# Side-chain requirements of a nanobody against a YbjN domain protein

The starting design is a 113-residue nanobody (VHH) that sits against the β-strands of its target, a bacterial YbjN domain-containing protein. CDR2 supplies much of the interface, with support from CDR1, CDR3 and the framework. Nothing here is measured in a laboratory: structures and outcomes alike are computed predictions.

Target sequence: MALIESTRVHRISPLDVVERMAAGNNWPFERAGEDEIGLVVTGRWTNYQVSFTWMNEIETLHLACAFDMKVPEPRLADVQKLIAMINEQMWIGHFDVWTQNGVIMFRHALVLAGGVAASGRQCEAVLATALDSCERYFPAGEA

Starting design: QVQLQESGGGLVQPGGSLRLSCAASGTTLALHLVGWYRQAPGKERELVASIITVLLKSYAESVEGRFTISRDNVKNTLYLQMNSLKPEDTAMYYCRDHNTDSWGQGTQVTVSS

Backbone model:
């Protein structure tokens, strides 16, 4: 009977990379289970609530970036049209408005399929793009 | 087909605690807007709490500070931790997934001495 078992390679979670990035920048963060981390990032106009979610089955790290603004129902159609025009100008990520609660967020997914590890520089780059986009198109939380 | 199944309701004394669960099948709750609603006898169904992400949670004013919504994406389950329960919290509690426009069948919470 073999007493030596093969050691499973411990895969570094992409969220561990995000956590180290948050700690290195002194951003408050909160882990939720094994698959989500939330960060509060200070921007030029406001604080942003940033969530990274690891979707293990499709090996994808999803970023959502929201700010403290809710679109009233009568303005949803106008905001959706504005967002469509903004998205035409964007190469990385896109904006959505969630019609049920009026929240606007920037979203982008980093596909790591094929055994690719997330790097700190990739996570920083996608976060910087999200913040730049939010501040460019929604200064001071304006729709 | 999407199914949401609530559990964890019951009878509890004022000041007590309960934890509600909503197990989902036929969809994933990750990155969905999901929430808990309640309906007391003779009243309209009202939002209690909702969550999109760990940082994007919303609570009715009447439960803020006492209730906590959370989600376990691995178990595909939404939770509502209810502390410091009051008689006015007595209601049928429903889980809703807004992205699939789905409701559970409800679980009864009764707060009385």
């Amino acid at each position: 009977m073999a007493l030596i078992e093969s050691t499973r390679v411990h895969r570094i979670s992409p969220l561990d990379v995000v956590e180290r990035m948050a700690a290195g920048n002194n951003w408050p963060f909160e882990r939720a289970g094994e698959d989500e981390i939330g960060l509060v990032v200070t921007g030029r106009w406001t604080n942003y609530q940033v969530s990274f979610t690891w979707m293990n089955e499709i090996e994808t790290l999803h970023l959502a970036c929201a700010f403290d603004m809710k679109v009233p129902e009568p303005r949803l159609a106008d905001v959706q049209k504005l967002i469509a025009m903004i998205n035409e100008q964007m190469w990385i990520g896109h904006f959505d408005v969630w019609t049920q609660n009026g929240v606007i967020m920037f979203r982008h997914a980093l596909v790591l399929a094929g055994g690719v590890a997330a790097s700190g520089r990739q996570c920083e780059a996608v976060l910087a793009t999200a913040l730049d986009s939010c501040e460019r198109y929604f200064p001071a939380g304006e729709a | 087909q999407v199914q949401l199944q609530e559990s964890g309701g019951g009878l509890v004394q004022p000041g007590g605690s309960l934890r509600l669960s909503c197990a989902a099948s036929g969809t994933t709750l990750a990155l969905h807007l999901v929430g808990w609603y309640r309906q007391a006898p003779g009243k309209e169904r009202e939002l209690v709490a909702s969550i999109i992400t760990v940082l994007l949670k919303s609570y009715a004013e009447s439960v803020e500070g006492r209730f906590t919504i959370s989600r376990d994406n691995v178990k595909n389950t939404l939770y509502l931790q209810m502390n410091s329960l009051k008689p006015e919290d007595t209601a049928m509690y429903y889980c809703r997934d807004h992205n699939t426009d789905s409701w559970g069948q409800g679980t009864q919470v009764t707060v009385s001495s």

Residues are numbered sequentially along each chain, without an antibody scheme. In CDR2, I52 rests on target W98 and M105, T53 on target S51, and L55 on target G38, L39 and Q49. Binder V54 lies against target E30, A32 and E36, with a backbone hydrogen bond to E36. In CDR1, L31 meets target T53 and H62, while L33 meets target W98 and Q100. CDR3 places H98 against target Q100 and N99 against target W98, and framework N73 hydrogen-bonds to target D35.

Each candidate is made from and compared with the baseline, the best design so far.

## 1. S50I

Under the S50I variant, interaction with the target is predicted to be strongly disfavoured. Binder S50, in CDR2, has no persistent target contact, and the mutant cannot be placed reliably, so contacts do not explain the loss. A bulkier, branched side chain may disturb the loop's support. The starting design remains the baseline.

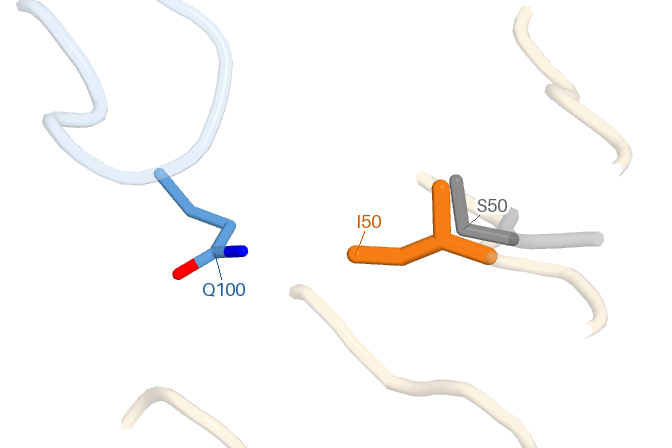
S50I near target Q100, with the old side chain in gray, the new one in orange and the target in blue. Here and below, any dashes link polar atoms that lie close in one sampled model; only those that persist from model to model count as bonds in the text.

## 2. L31I

Predicted binding after L31I is on par with that of the baseline. Isoleucine preserves the leucine's packing against target T53 and H62 and also reaches M55. This patch seems to accept either hydrophobic isomer, but the added contact brings no evident gain, and L31 is retained.

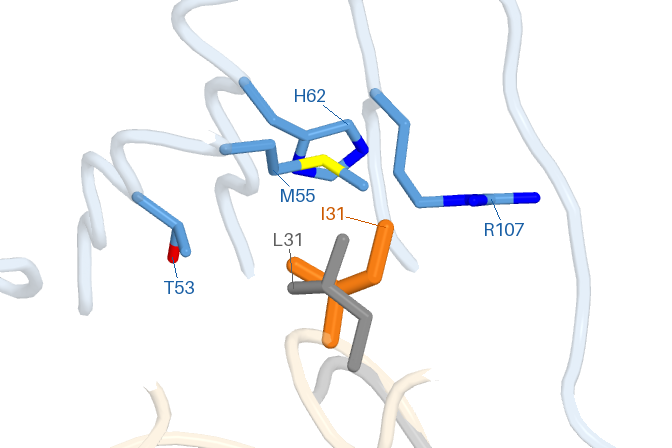
L31I beside target T53, M55, H62 and R107.

## 3. I52V and L55Y

Together, I52V and L55Y make predicted binding much weaker. Valine shortens the side chain that rests on target W98 and M105, while tyrosine puts a large ring where leucine meets target G38, L39 and Q49. No dependable pose emerges. Either lost packing or crowding could be responsible, and neither mutation is kept.

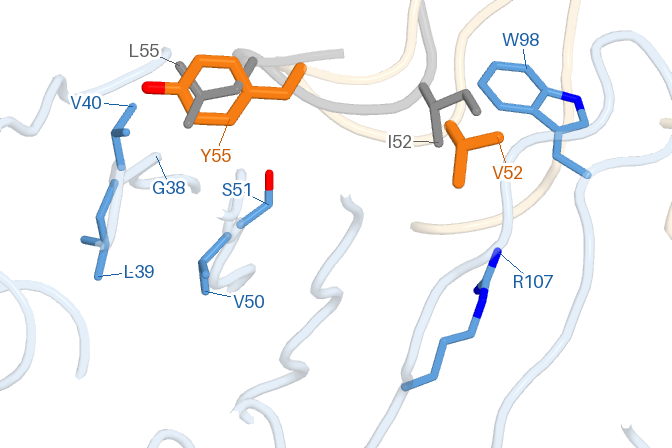
I52V and L55Y among target residues including G38, L39, V40 and W98.

## 4. H32R and V54S

Carrying H32R and V54S, the modelled complex appears about as stable as the baseline. Binder residue 32 only grazes target W98, whether histidine or arginine. Serine gives up the valine's packing on target E30, A32 and E36, but keeps the backbone hydrogen bond and adds a side-chain bond to E36. Binder V74 also comes against target D35. These gains may offset the lost packing, and the baseline is unchanged.

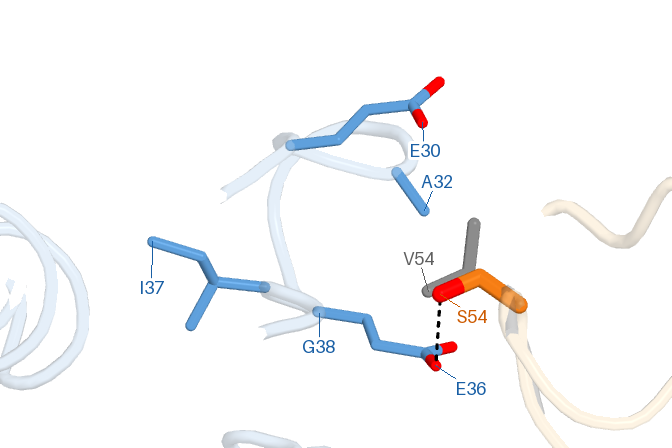
V54S with target E30, A32, E36, I37 and G38.

## 5. L31K

Due to L31K, the predicted interaction is severely undermined. Leucine lies against target T53 and H62, whereas the lysine variant has no well-defined placement. Since isoleucine is tolerated here, the likely cost is that of burying a charge at a site suited to nonpolar packing. L31 stays.

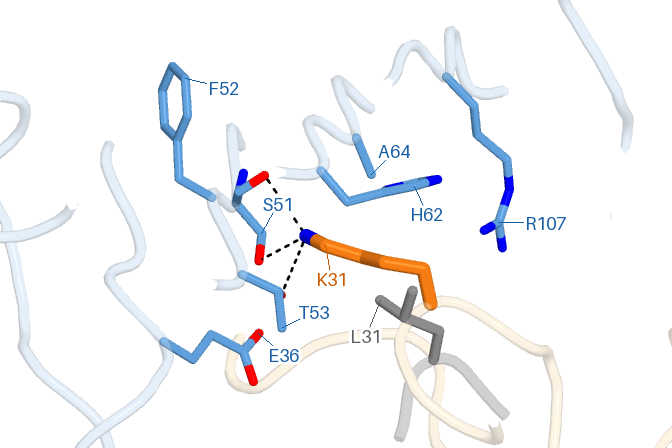
L31K amid target residues including S51, T53, H62 and R107.

## 6. T53K and N99I

For T53K with N99I, the prediction is a large impairment. The original side chains touch target S51 and W98 respectively, and the mutant's position is too uncertain to assign new contacts. Lysine may be too long for the threonine's space, but its effect cannot be separated from that of N99I. Both are discarded.

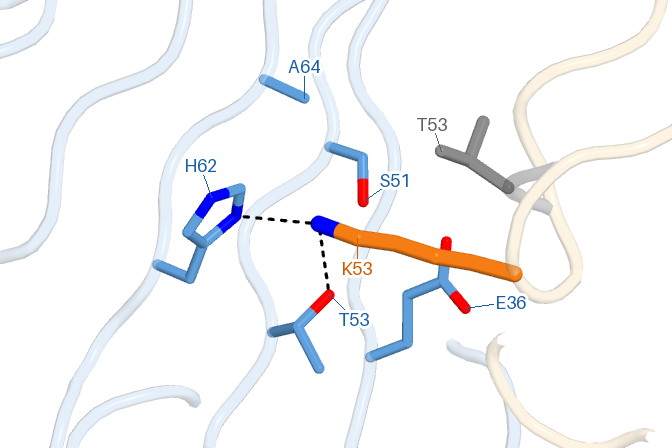
T53K with target E36, S51, T53, H62 and A64.

## 7. L31A and L55H

With L31A and L55H, interaction with the target is expected to be disfavoured. Alanine removes most of the side chain that meets target T53 and H62, and histidine substitutes a polar ring for the leucine on target G38, L39 and Q49. Either could weaken packing, although there is no trustworthy pose to confirm this. The baseline stands.

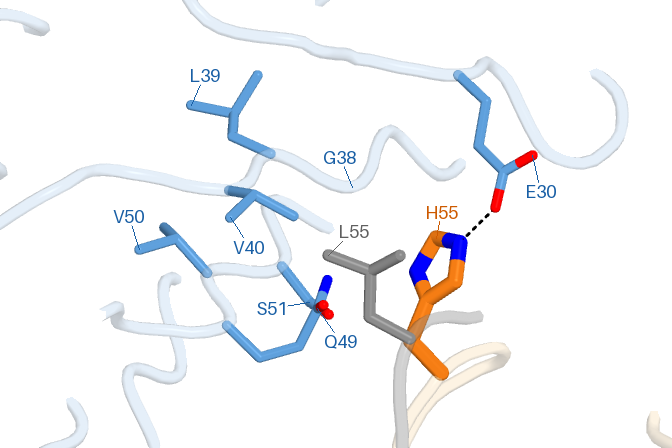
L55H near target residues including E30, G38, L39 and Q49.

## 8. T53S

Computed binding after T53S is worse than that of the baseline. Binder T53 rests on target S51, while the serine variant cannot be positioned with confidence. Serine keeps the hydroxyl and lacks only a methyl group, which suggests that the methyl matters, through packing or through the restraint that β-branching places on the backbone. Threonine is retained.

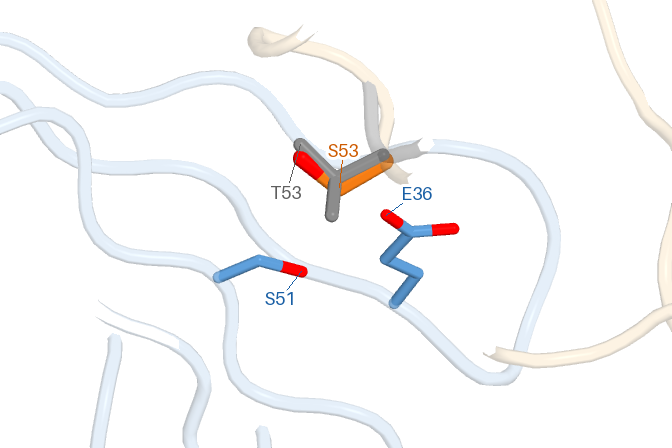
T53S beside target E36 and S51.

## 9. S58D and H98F

S58D and H98F together make predicted binding stronger. Binder S58 has no lasting target contact, whereas aspartate forms a salt bridge with K70 in a target loop. Phenylalanine lies against target Q100 as histidine does, but offers a less polar ring. The charge pair and the altered packing are both plausible contributors, and neither is tested alone. Both mutations enter the baseline.

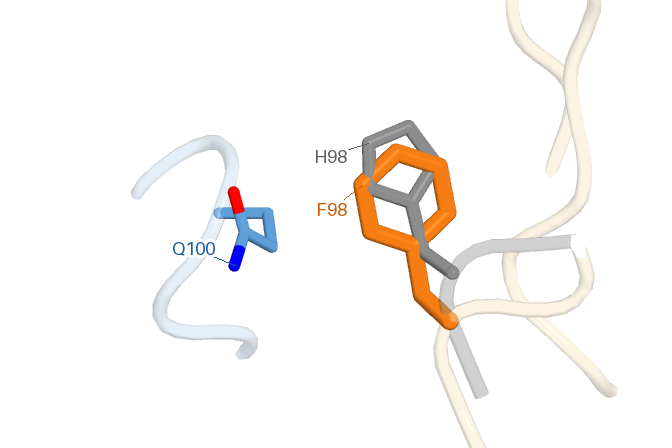
H98F next to target Q100.

## 10. L31V and V54N

Carrying L31V and V54N, the modelled complex appears less stable than the new baseline. Binder V31 keeps the leucine's contacts with target T53, M55 and H62 and adds a backbone hydrogen bond to R107. Binder N54 gains a further hydrogen bond to target E36 but no longer touches E30. Elsewhere, binder L33 loses target Q100 and binder L55 loses target L39. The added hydrogen bonds apparently fail to repay the lost packing, and the pair is dropped.

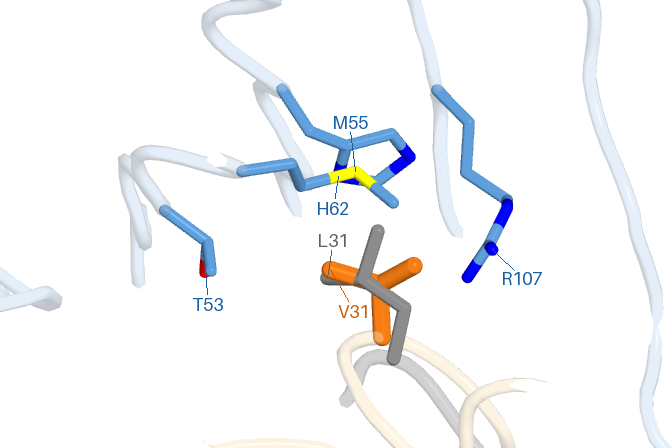
L31V with target T53, M55, H62 and R107.

## 11. D58E

D58E leaves the predicted interaction essentially undisturbed. Glutamate forms the same salt bridge with target K70 as aspartate, probably because the flexible lysine can accommodate either length of acidic side chain. D58 remains in the baseline.

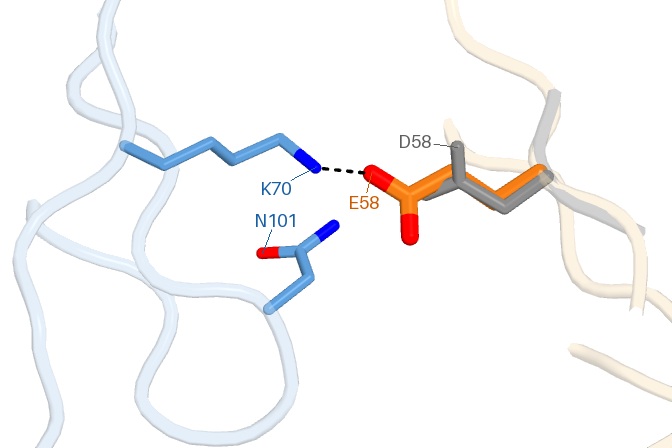
D58E near target K70 and N101.

## 12. T53E and F98L

T53E with F98L is computed to be a major impairment. A longer, charged side chain replaces the threonine on target S51, and an aliphatic one replaces the ring on target Q100. The candidate has no reliable pose, and the loss cannot be apportioned between the mutations. Neither is carried forward.

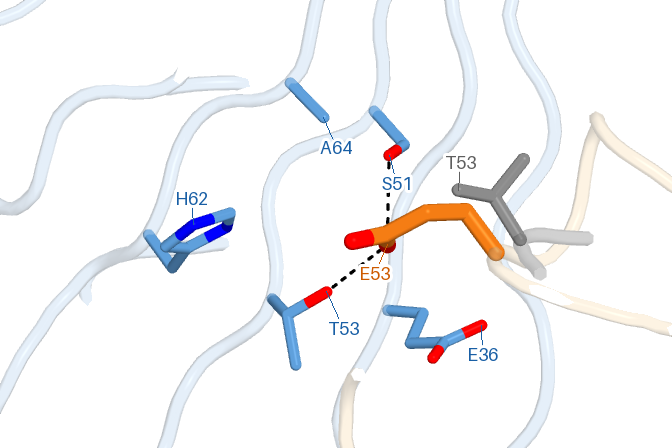
T53E with target E36, S51, T53, H62 and A64.

## 13. L55K

Under the L55K variant, interaction with the target is predicted to be favoured. Lysine preserves the leucine's packing on target G38, L39 and Q49 and adds a salt bridge with target E30. Binder L33 also picks up target N101. The lysine's hydrocarbon stem appears to stand in for leucine while its charged tip reaches an acidic partner. L55K joins the baseline.

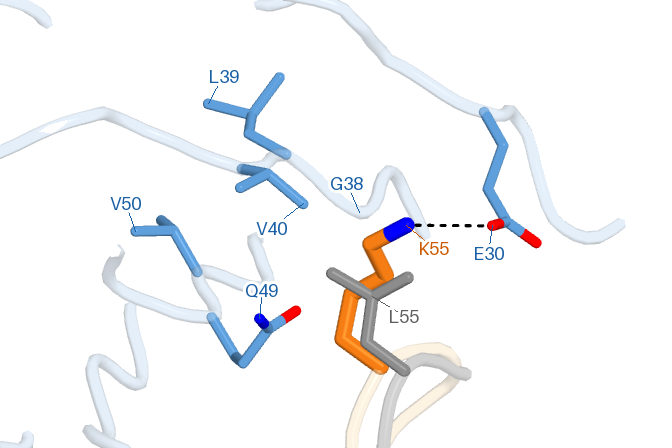
L55K among target E30, G38, L39, V40, Q49 and V50.

## 14. V54D

Predicted binding after V54D is far worse than that of the baseline. Valine sits against target E30, A32 and E36, and the aspartate variant finds no convincing placement. Repulsion from these glutamates is the likely cause, consistent with the milder outcomes of the candidates carrying neutral serine or asparagine here. V54 is kept.

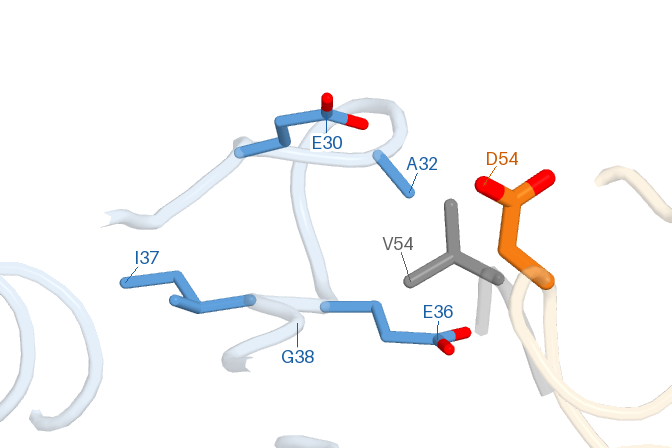
V54D beside target E30, A32, E36, I37 and G38.

## 15. A30Q

A30Q makes computed binding stronger. Alanine at this CDR1 position has no consistent contact. Glutamine lies against target T53 and M55 and hydrogen-bonds to target D35 and the backbone of target W54. Its length seems to span a gap that alanine cannot, bringing an amide to polar partners. A30Q is carried forward.

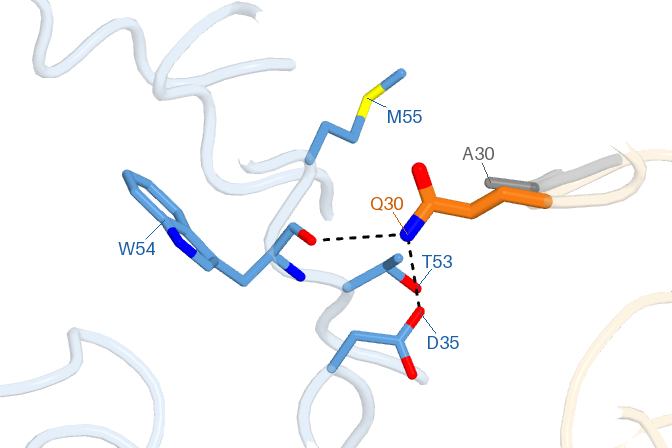
A30Q with target D35, T53, W54 and M55.

## 16. I52S

Carrying I52S, the modelled complex appears far less stable than the baseline. Isoleucine packs against target W98 and M105, and no credible pose is obtained with serine. A small polar residue probably leaves these hydrophobic side chains uncovered. I52 stays.

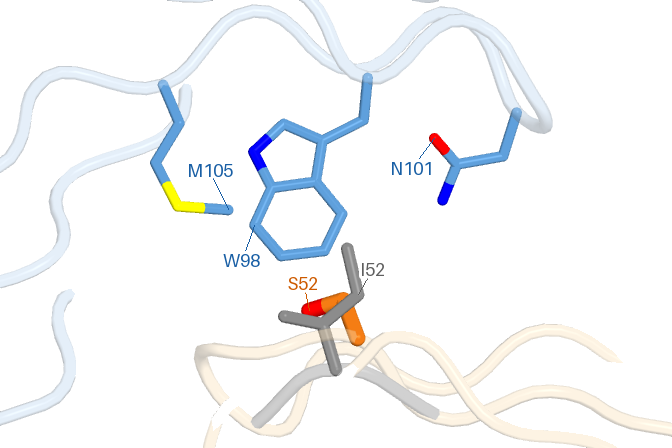
I52S laid onto the baseline's pose, with target W98, N101 and M105.

## 17. T53G

Due to T53G, the predicted interaction is greatly undermined. Glycine removes the side chain that meets target S51, and the binder's placement becomes uncertain. The loss is larger than that seen with serine on an earlier baseline, which fits a need for threonine's compact bulk, its restraint of the loop, or both. The mutation is not adopted.

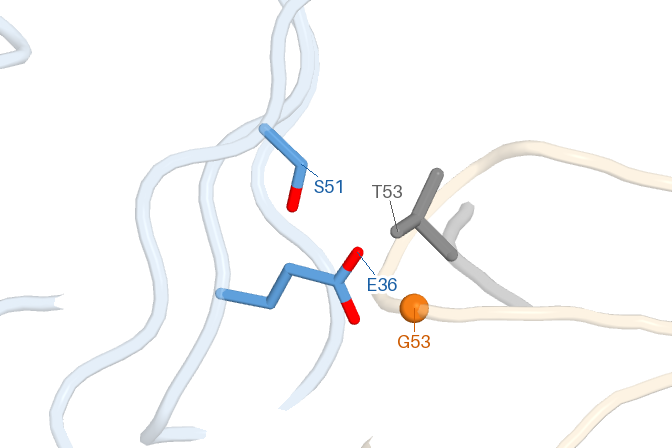
T53G laid onto the baseline's pose, with target E36 and S51.

## The resulting design and the target's preferences

The best design is candidate 15, which carries A30Q, L55K, S58D and H98F. It is predicted to bind far better than the starting design, although confidence in its modelled interface is only moderate. In that interface, binder K55 also touches target V40, and binder L56 rests on target Q49 and A66.

Final design: QVQLQESGGGLVQPGGSLRLSCAASGTTLQLHLVGWYRQAPGKERELVASIITVKLKDYAESVEGRFTISRDNVKNTLYLQMNSLKPEDTAMYYCRDFNTDSWGQGTQVTVSS

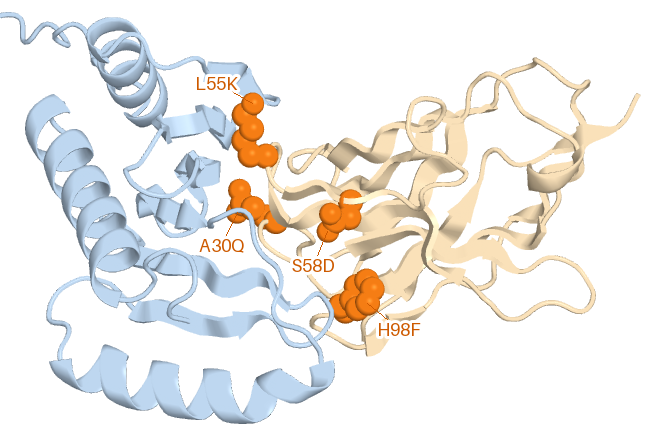
The whole final complex, with the target in pale blue, the binder in pale orange and the side chains that differ from the start as orange spheres.

The predictions favour a closely packed core built from CDR2 and CDR1. Binder position 52 suits isoleucine against target W98 and M105, and position 31 suits leucine or isoleucine against target T53, M55 and H62. Binder position 53 prefers threonine on target S51, with even serine falling short. Binder position 54 suits a small, uncharged residue such as valine, with its backbone bonded to target E36.

Around this core, the predictions favour side chains that reach complementary partners: glutamine at binder position 30 for target D35 and the W54 backbone, and lysine at binder position 55 for target E30. An acid at binder position 58 facing target K70 and phenylalanine at binder position 98 on target Q100 are supported as a pair.

The binder changes to avoid, on these predictions, are lysine at 31, aspartate at 54, isoleucine at 50 and smaller side chains at 52 or 53. Charge appears useful where it meets an opposite charge and preserves the existing packing, whereas extra hydrogen bonds gained at the expense of packing bring no predicted benefit.